Designing a minibinder for a Flavobacterium DUF2147 protein

The target is a DUF2147 domain-containing protein from Flavobacterium sp.

Target sequence: MEKINITLMVFCVSFLMQAQNKSISGIWWNQEKTSRVEVFEENNKIFGKIVWLADNKNKDGSTPRTDYNNPKPELQKNKLIGTRILKNLTWNADEAEWSKGEIYDPKSGKTYSCYAVIQKDGKLFIKGFVLGMTFIGKSTLWTRYQ

Starting binder sequence: DDQGFTDEDYEKIRILLRKTFDKLIKKALKSGDPTLIELGKYFKKNKDKASDAEVVRFVSYYFERYPEDVDEVVQPFIDDVIDMNFN

In silico complex, binder last:
Amino acid sequence: MEKINITLMVFCVSFLMQAQNKSISGIWWNQEKTSRVEVFEENNKIFGKIVWLADNKNKDGSTPRTDYNNPKPELQKNKLIGTRILKNLTWNADEAEWSKGEIYDPKSGKTYSCYAVIQKDGKLFIKGFVLGMTFIGKSTLWTRYQ
Amino acid sequence: DDQGFTDEDYEKIRILLRKTFDKLIKKALKSGDPTLIELGKYFKKNKDKASDAEVVRFVSYYFERYPEDVDEVVQPFIDDVIDMNFN
Repeated sequence: MEKINITLMVFCVSFLMQAQNKSISGIWWNQEKTSRVEVFEENNKIFGKIVWLADNKNKDGSTPRTDYNNPKPELQKNKLIGTRILKNLTWNADEAEWSKGEIYDPKSGKTYSCYAVIQKDGKLFIKGFVLGMTFIGKSTLWTRYQ
Repeated sequence: DDQGFTDEDYEKIRILLRKTFDKLIKKALKSGDPTLIELGKYFKKNKDKASDAEVVRFVSYYFERYPEDVDEVVQPFIDDVIDMNFN
């Protein structure tokens, strides 16, 4: 009895987590519709990479746009398209959110802690914050691209 | 490891934290929570002696009980401190 109940509980929890990770996966517009980000699961964590930019040029007119403000000089020549800006988000069933992630802002070169929630209207709420202090942060709303 | 923050960025964050602390001492004294009232009394007398770690702990404890107050106390000052562009 306990073995059968434990096996069913593990299957149900894993199935529910996979359903949530599938629900956030896909391509999203950022709030200002200047980029599209592909959100995907890798190793039971959620990541997001830039897949389209409205303006794919550096300030000097060269193409493609690069991650030139990255704090690591070896990464500054990398194409901005393909850059992972969301990393390591993990589903938290108790809070009904993806948490313990990071969001990278290529314009400032800064990386923030973040959490994400799919709102009732289907928008993806993301809040970035500093030094583990969720109250010192800003939010953005992404909308699904198809 | 390298999150892209400068010493100036950290100083701005610390200033915001201390402003938040000052506001929350006053709110804690008027709260309905006996623990927050006692902490408010303590920090009102010992504000200049409180370490950054103690301030973070108190502010975090307050917002766990009153999460709705974040928008009132912190949000108006965020743009002065954090240049977050998710675009």

All structures here are computer models, and every effect on binding is predicted from them rather than measured.

Once V70E is introduced, the binder is predicted to bind more tightly. Val70, in the binder's fourth helix, touches the target's Phe135. Glutamate keeps that contact and adds a salt bridge to target Lys127. The likely advantage is that its methylene groups can cover the ring while its carboxylate reaches the lysine. This mutant becomes the baseline.

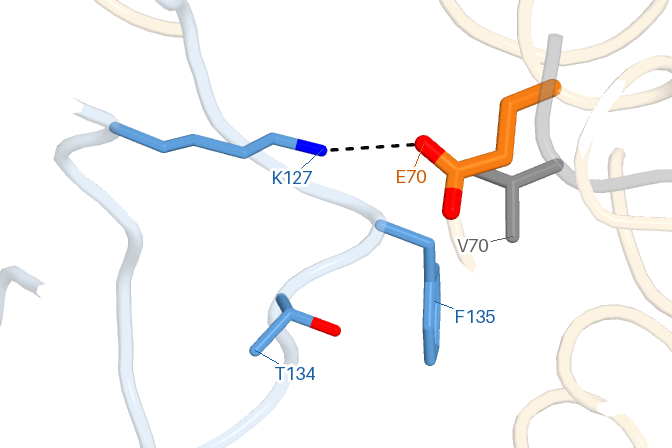
V70E near target Lys127, Thr134 and Phe135, with the old side chain gray, the new one orange and target residues blue. Only one of the repeated predictions is pictured each time, with dashes for its possible hydrogen bonds; a bond that most other predictions lack is treated as absent in the text.

The next mutant, with F5Y, V56A, V74E and D83A, is a large predicted step back from the baseline. Tyr5 gains a hydrogen bond to the backbone of target Thr111 but trades Val130 for Leu131. Ala56 no longer reaches target Met133, Glu74 finds no steady partner, and Ala83 loses the aspartate's backbone hydrogen bonds to target Ser108 and Tyr112. The whole binder shifts, and no single substitution can be blamed.

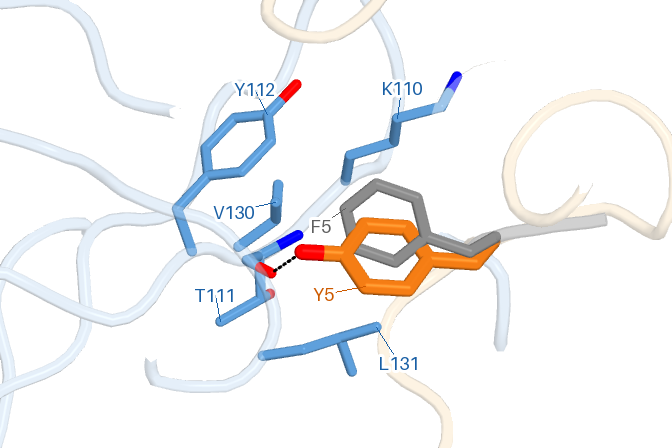
F5Y with target Lys110, Thr111, Tyr112, Val130 and Leu131.

The M84I substitution is predicted to be about neutral for affinity. In the binder's C-terminal loop, isoleucine still meets target Tyr112 and Gly128 but gives up methionine's contact and backbone hydrogen bond with Lys138. Binder Asp83 loses its backbone hydrogen bonds too. These bonds appear dispensable here, and the baseline keeps Met84.

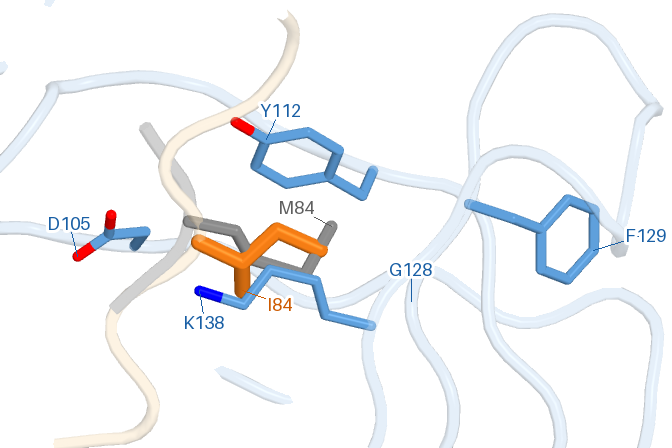
M84I with target Asp105, Tyr112, Gly128, Phe129 and Lys138.

With F5W, V56Q, S60N and N85R, predicted affinity falls sharply. The mutant has no reliable placement on the target, so only the old contacts can guide us. Phe5 lies against target Lys110, Tyr112 and Val130, Val56 meets Met133, and Ser60 grazes Phe135. Asn85 hydrogen-bonds to target Asp105 beside Lys107. Extra bulk, or a positive charge next to that lysine, may be responsible.

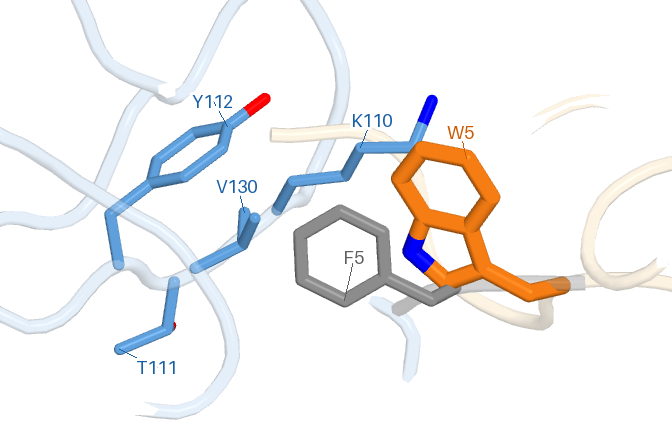
F5W, laid onto the baseline pose, with target Lys110, Thr111, Tyr112 and Val130.

Against the target, the L17F variant is predicted to perform far worse than the baseline. Leu17, in the binder's first helix, nestles against target Met133 and Phe135, whereas the mutant yields no dependable model of the complex. Both side chains are hydrophobic, so the difficulty is probably shape: a rigid ring may fit less well than a branched aliphatic chain.

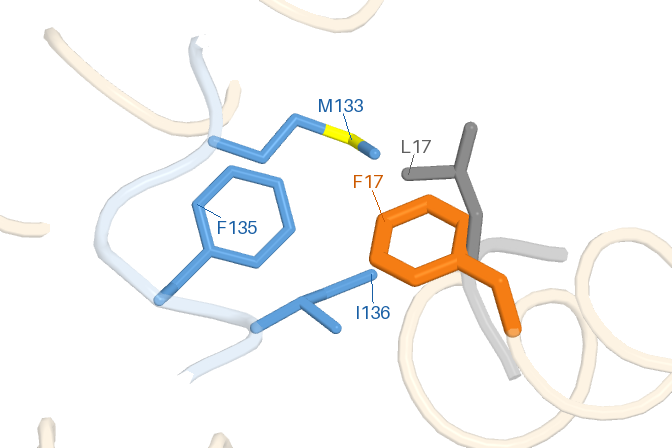
L17F, laid onto the baseline pose, with target Met133, Phe135 and Ile136.

Once D2N, F63L, N85R and F86Y are introduced, the binder becomes much weaker in the prediction. Its position is uncertain, so new contacts are unknown. In the baseline, Asp2 touches target Pro71, Phe63 meets Phe135, and Asn85 bonds to Asp105. Phe86 rests on target Ile103, Lys138, Ser139 and Thr140, where an added hydroxyl might be awkward. N85R has now appeared in two poor mutants, though never alone.

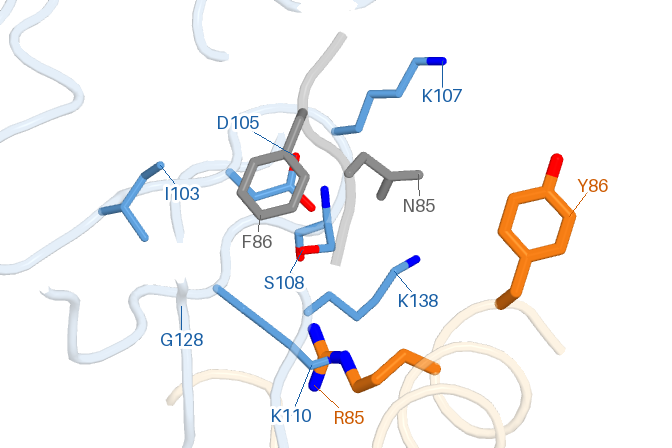
F86Y and N85R, laid onto the baseline pose, with target residues including Ile103, Asp105, Lys107 and Lys138.

Combining D2Y, Q3S, I13F and F86Y gives a steep predicted regression from the baseline, again without a trustworthy complex. Binder Gln3 ordinarily pairs backbone to backbone with target Thr111, which serine could also do in principle. The larger side chains are more natural suspects, including a ring where Ile13 meets target Val130, but their effects cannot be separated.

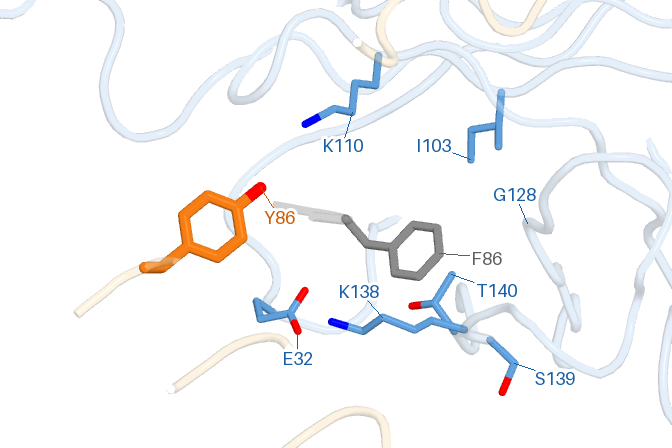
F86Y, laid onto the baseline pose, with target residues including Ile103, Lys138, Ser139 and Thr140.

Together, the D2Y, D9E, M84W and N87K substitutions reduce predicted affinity. Tyr2 loses target Pro71, while Glu9 preserves the salt bridge to Lys110. Trp84 spreads onto target Ile103, Ser139 and Thr140, the surface that binder Phe86 uses, and Phe86 loses its hold on target Asn30 and Lys138. Lys87 gains backbone hydrogen bonds but brings its charge close to target Lys138. Crowding and repulsion may outweigh the added contacts.

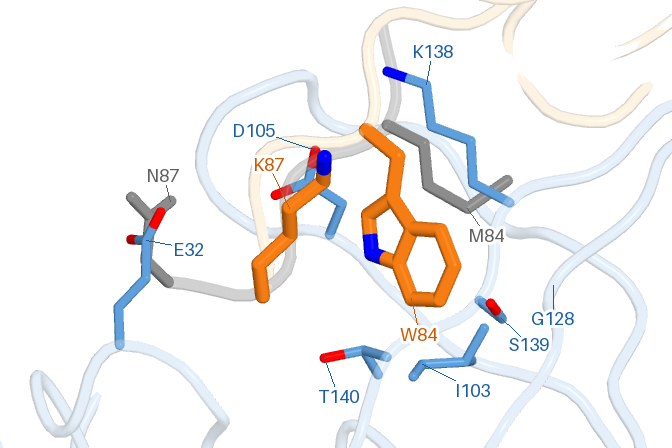
M84W and N87K with target residues including Glu32, Ile103, Lys138 and Thr140.

For D2F alone, predicted affinity is sharply down. Asp2, in the binder's N-terminal loop, touches target Pro71, but phenylalanine turns up against Ile103, Tyr112 and Lys138. Binder Gln3 stops resting against target Thr111, and binder Asp83 loses its backbone hydrogen bonds. The ring may be competing for a patch that the binder's own C-terminal loop already covers.

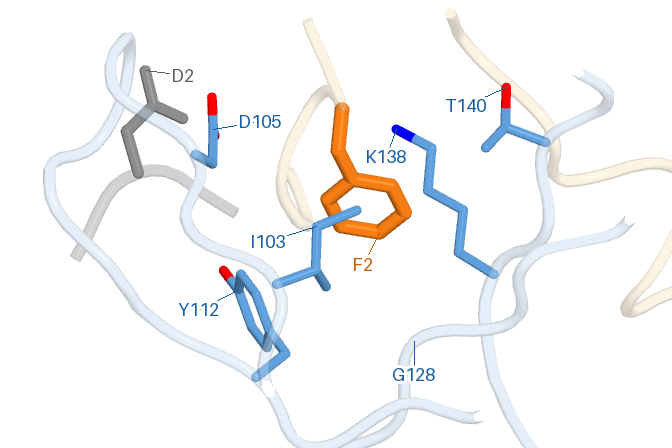
D2F with target residues including Ile103, Tyr112 and Lys138, the old binder laid onto the new pose.

The variant carrying I13M, V56M, I78H and M84Q is predicted to fare far worse than the baseline. No convincing bound arrangement emerges. All four original residues make nonpolar contacts: Ile13 with target Val130, Val56 with Met133, Ile78 with Ile136 and Lys138, and Met84 with Tyr112. Making the last two polar plausibly costs hydrophobic burial, although the longer methionines could also contribute.

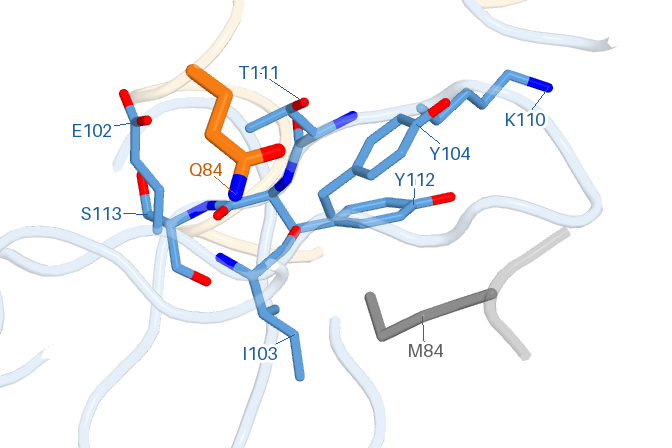
M84Q, laid onto the baseline pose, with target residues including Ile103, Tyr104 and Tyr112.

Once F21L, I82L, D83P and N85S are introduced, the binder is expected to bind more tightly. Ile82 touches target Gly137 and Lys138, whereas Leu82 reaches Tyr112, Val130 and Ile136 as well as Gly137. Pro83 replaces the aspartate's backbone hydrogen bonds with a fit against target Ser108 and Lys110, and may stiffen the loop. Ser85 keeps the hydrogen bonds to target Asp105, and binder Gly4 gains one to Lys110. Position 21 makes no steady contact before or after. The credit belongs to the group, and all four join V70E in the new baseline.

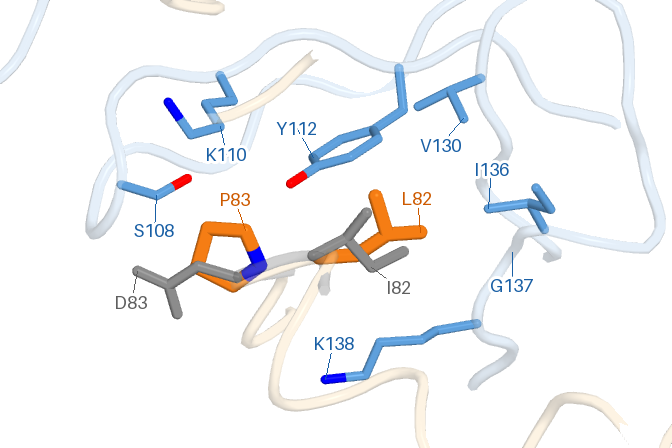
I82L and D83P with target residues including Ser108, Lys110, Tyr112, Val130 and Ile136.

The F63I mutant marks a large predicted decline from this baseline. Isoleucine, in the binder's third helix, still touches target Phe135, but the surrounding contacts rearrange. Although some new ones form, binder Tyr10, Leu17 and Glu70 lose target Leu131, Met133 and Phe135, respectively. The aromatic ring probably helps organize this hydrophobic cluster in a way that smaller aliphatic side chains cannot.

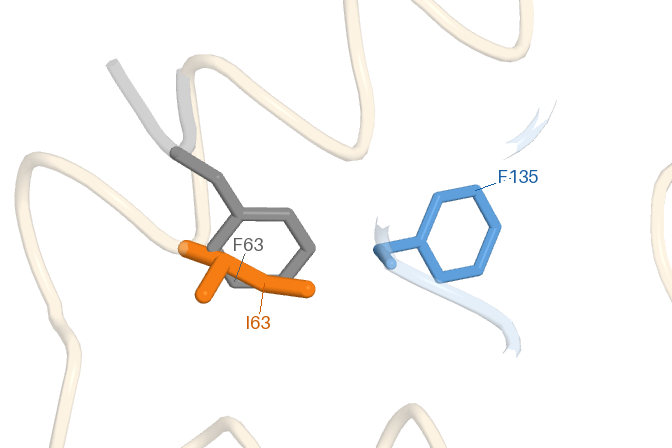
F63I with target Phe135.

The D9E, L17Y, V56H and E70S substitutions together greatly reduce predicted affinity. Glu9 retains the salt bridge to target Lys110, and Tyr17 adds Ile136 to leucine's partners. However, His56 loses target Met133, and Ser70 loses both Lys127 and Phe135. Removing the useful glutamate probably matters, and the result also fits the earlier trouble with a ring at position 17.

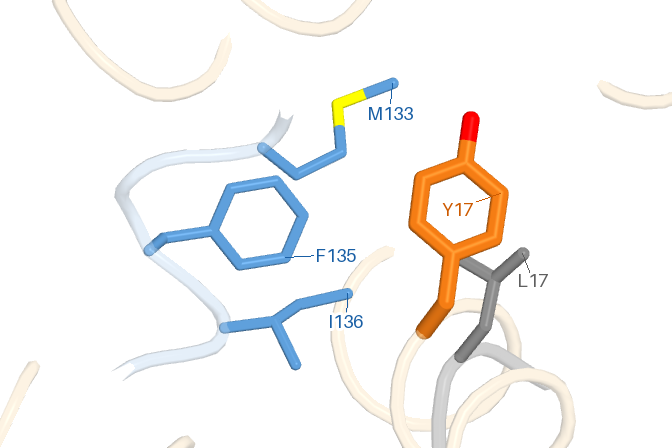
L17Y with target Met133, Phe135 and Ile136.

With L82M, predicted affinity goes down. Methionine gives up target Ile136 and extends to Gly128, Phe129 and Lys138. Meanwhile, binder Pro83 loses target Ser108 and Lys110, and binder Met84 loses Gly128. The longer side chain seems to gain its contacts at its neighbors' expense, so Leu82 stays.

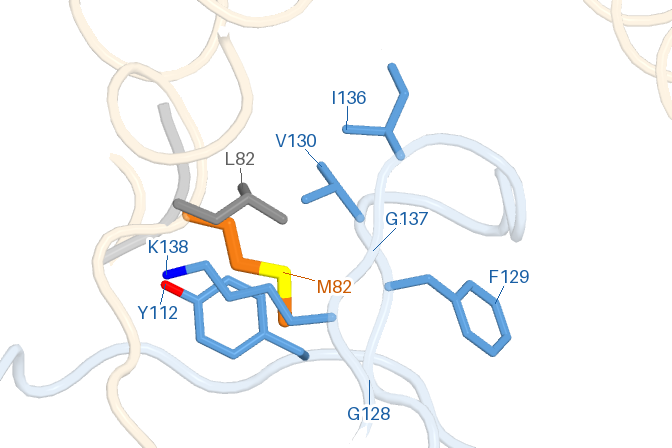
L82M with target residues including Tyr112, Gly128, Val130, Ile136 and Lys138.

Against the target, the N87D variant is predicted to perform on par with the baseline. The binder's terminal asparagine only brushes the target, while aspartate forms a salt bridge with Lys107. An ion pair at a mobile chain end may barely repay the cost of shedding water. The substitution is not kept.

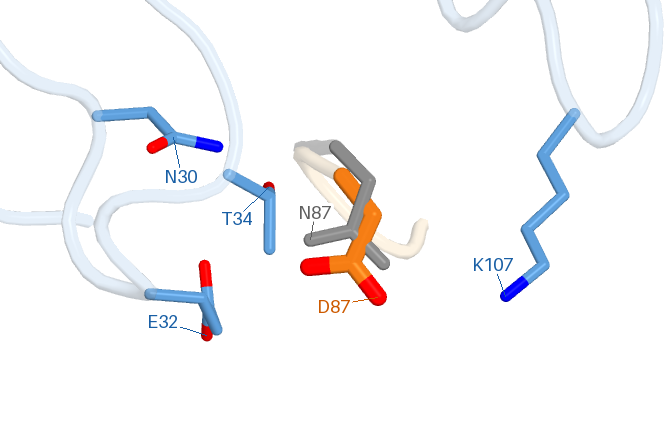
N87D with target Asn30, Glu32, Thr34 and Lys107.

Once V74I is introduced, predicted binding is neither appreciably tighter nor weaker. Val74, in the binder's fourth helix, just grazes target Phe135, and the extra carbon of isoleucine makes a fuller contact. That ring already has several binder residues around it, so another may add little. Val74 remains.

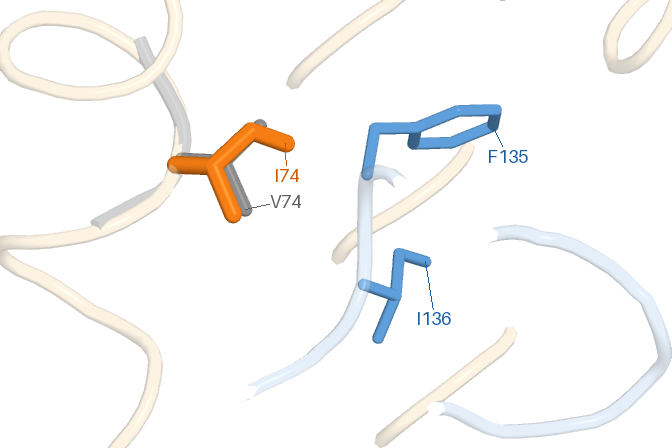
V74I with target Phe135 and Ile136.

The Q3T mutant shows no real predicted change from the baseline. Threonine loses glutamine's close fit against target Thr111 but keeps the backbone-to-backbone hydrogen bond, and binder Met84 gains a backbone bond to target Tyr112. Position 3 appears to work mainly through its main chain. The baseline is unchanged.

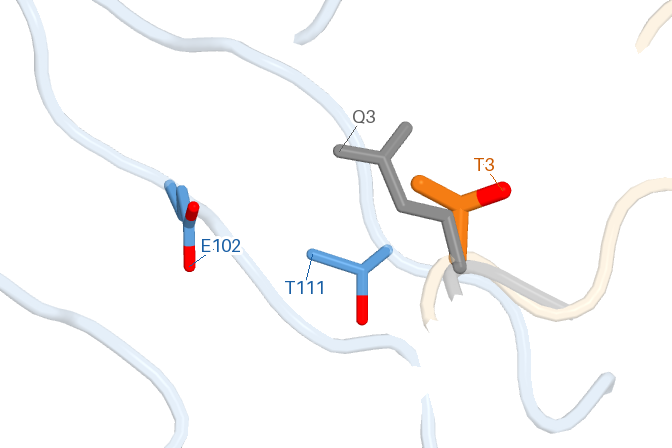
Q3T with target Glu102 and Thr111.

The Y10V, F63V, L82Y and M84V substitutions strongly reduce predicted affinity. Val10 and Val63 still touch target Leu131 and Phe135, respectively. Tyr82 hydrogen-bonds to the backbone of target Val130 but loses Ile136, and Val84 retains only a backbone bond to Lys138. Binder Leu17 and Glu70 lose target Phe135, and the Lys127 salt bridge breaks. This echoes F63I, though the other substitutions may share the blame.

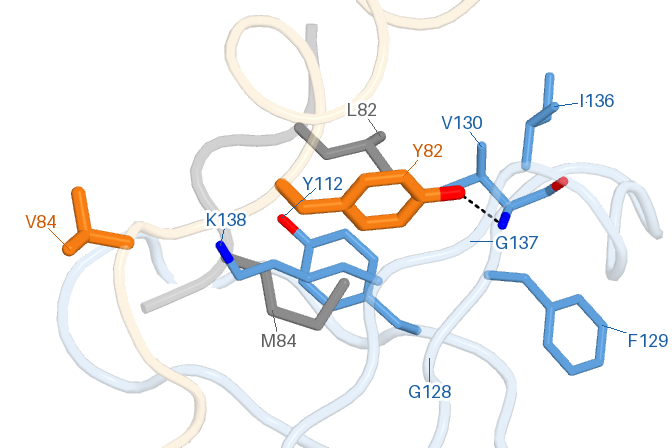
L82Y and M84V with target residues including Tyr112, Gly128, Val130, Ile136 and Lys138.

The best design therefore carries F21L, V70E, I82L, D83P and N85S. Its interface is modelled with confidence, and it is predicted to bind far better than the starting binder.

Final binder sequence: DDQGFTDEDYEKIRILLRKTLDKLIKKALKSGDPTLIELGKYFKKNKDKASDAEVVRFVSYYFERYPEDEDEVVQPFIDDVLPMSFN

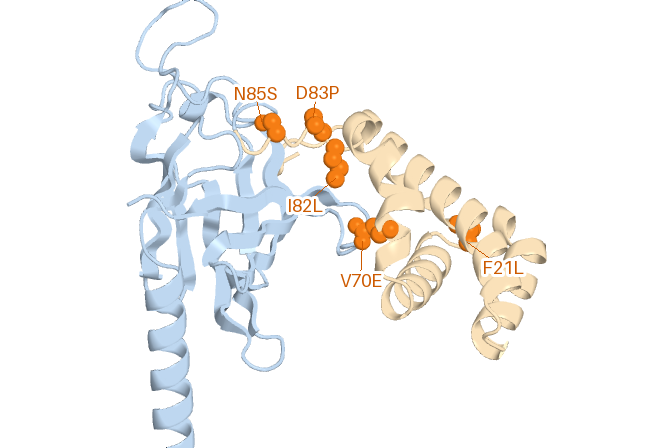
The final complex, with the target pale blue, the binder pale orange and side chains that differ from the start as orange spheres.

The predictions favor a close hydrophobic fit around the target's loop from Val130 to Ile136. Binder Phe5, Tyr10, Ile13, Leu17, Val56, Val59, Phe63 and Ile78 supply it, with the clearest evidence for leucine at 17 and an aromatic ring at 63. Acidic side chains at binder positions 9, 70 and 79 pair with target Lys110, Lys127 and Lys138, although only Glu70 is shown to help by a single substitution.

In the binder's C-terminal loop, the favored arrangement is Leu82 and Pro83, a medium-sized nonpolar residue at 84, a small hydrogen-bonding residue at 85 facing target Asp105, and Phe86 against target Ile103. Positions 3, 74 and 87 tolerate conservative changes. The predictions argue against aromatic rings at 2 and 17, a smaller side chain at 63 and a longer one at 82. Less certainly, they disfavor positive charges at 85 and 87, near the target's lysines.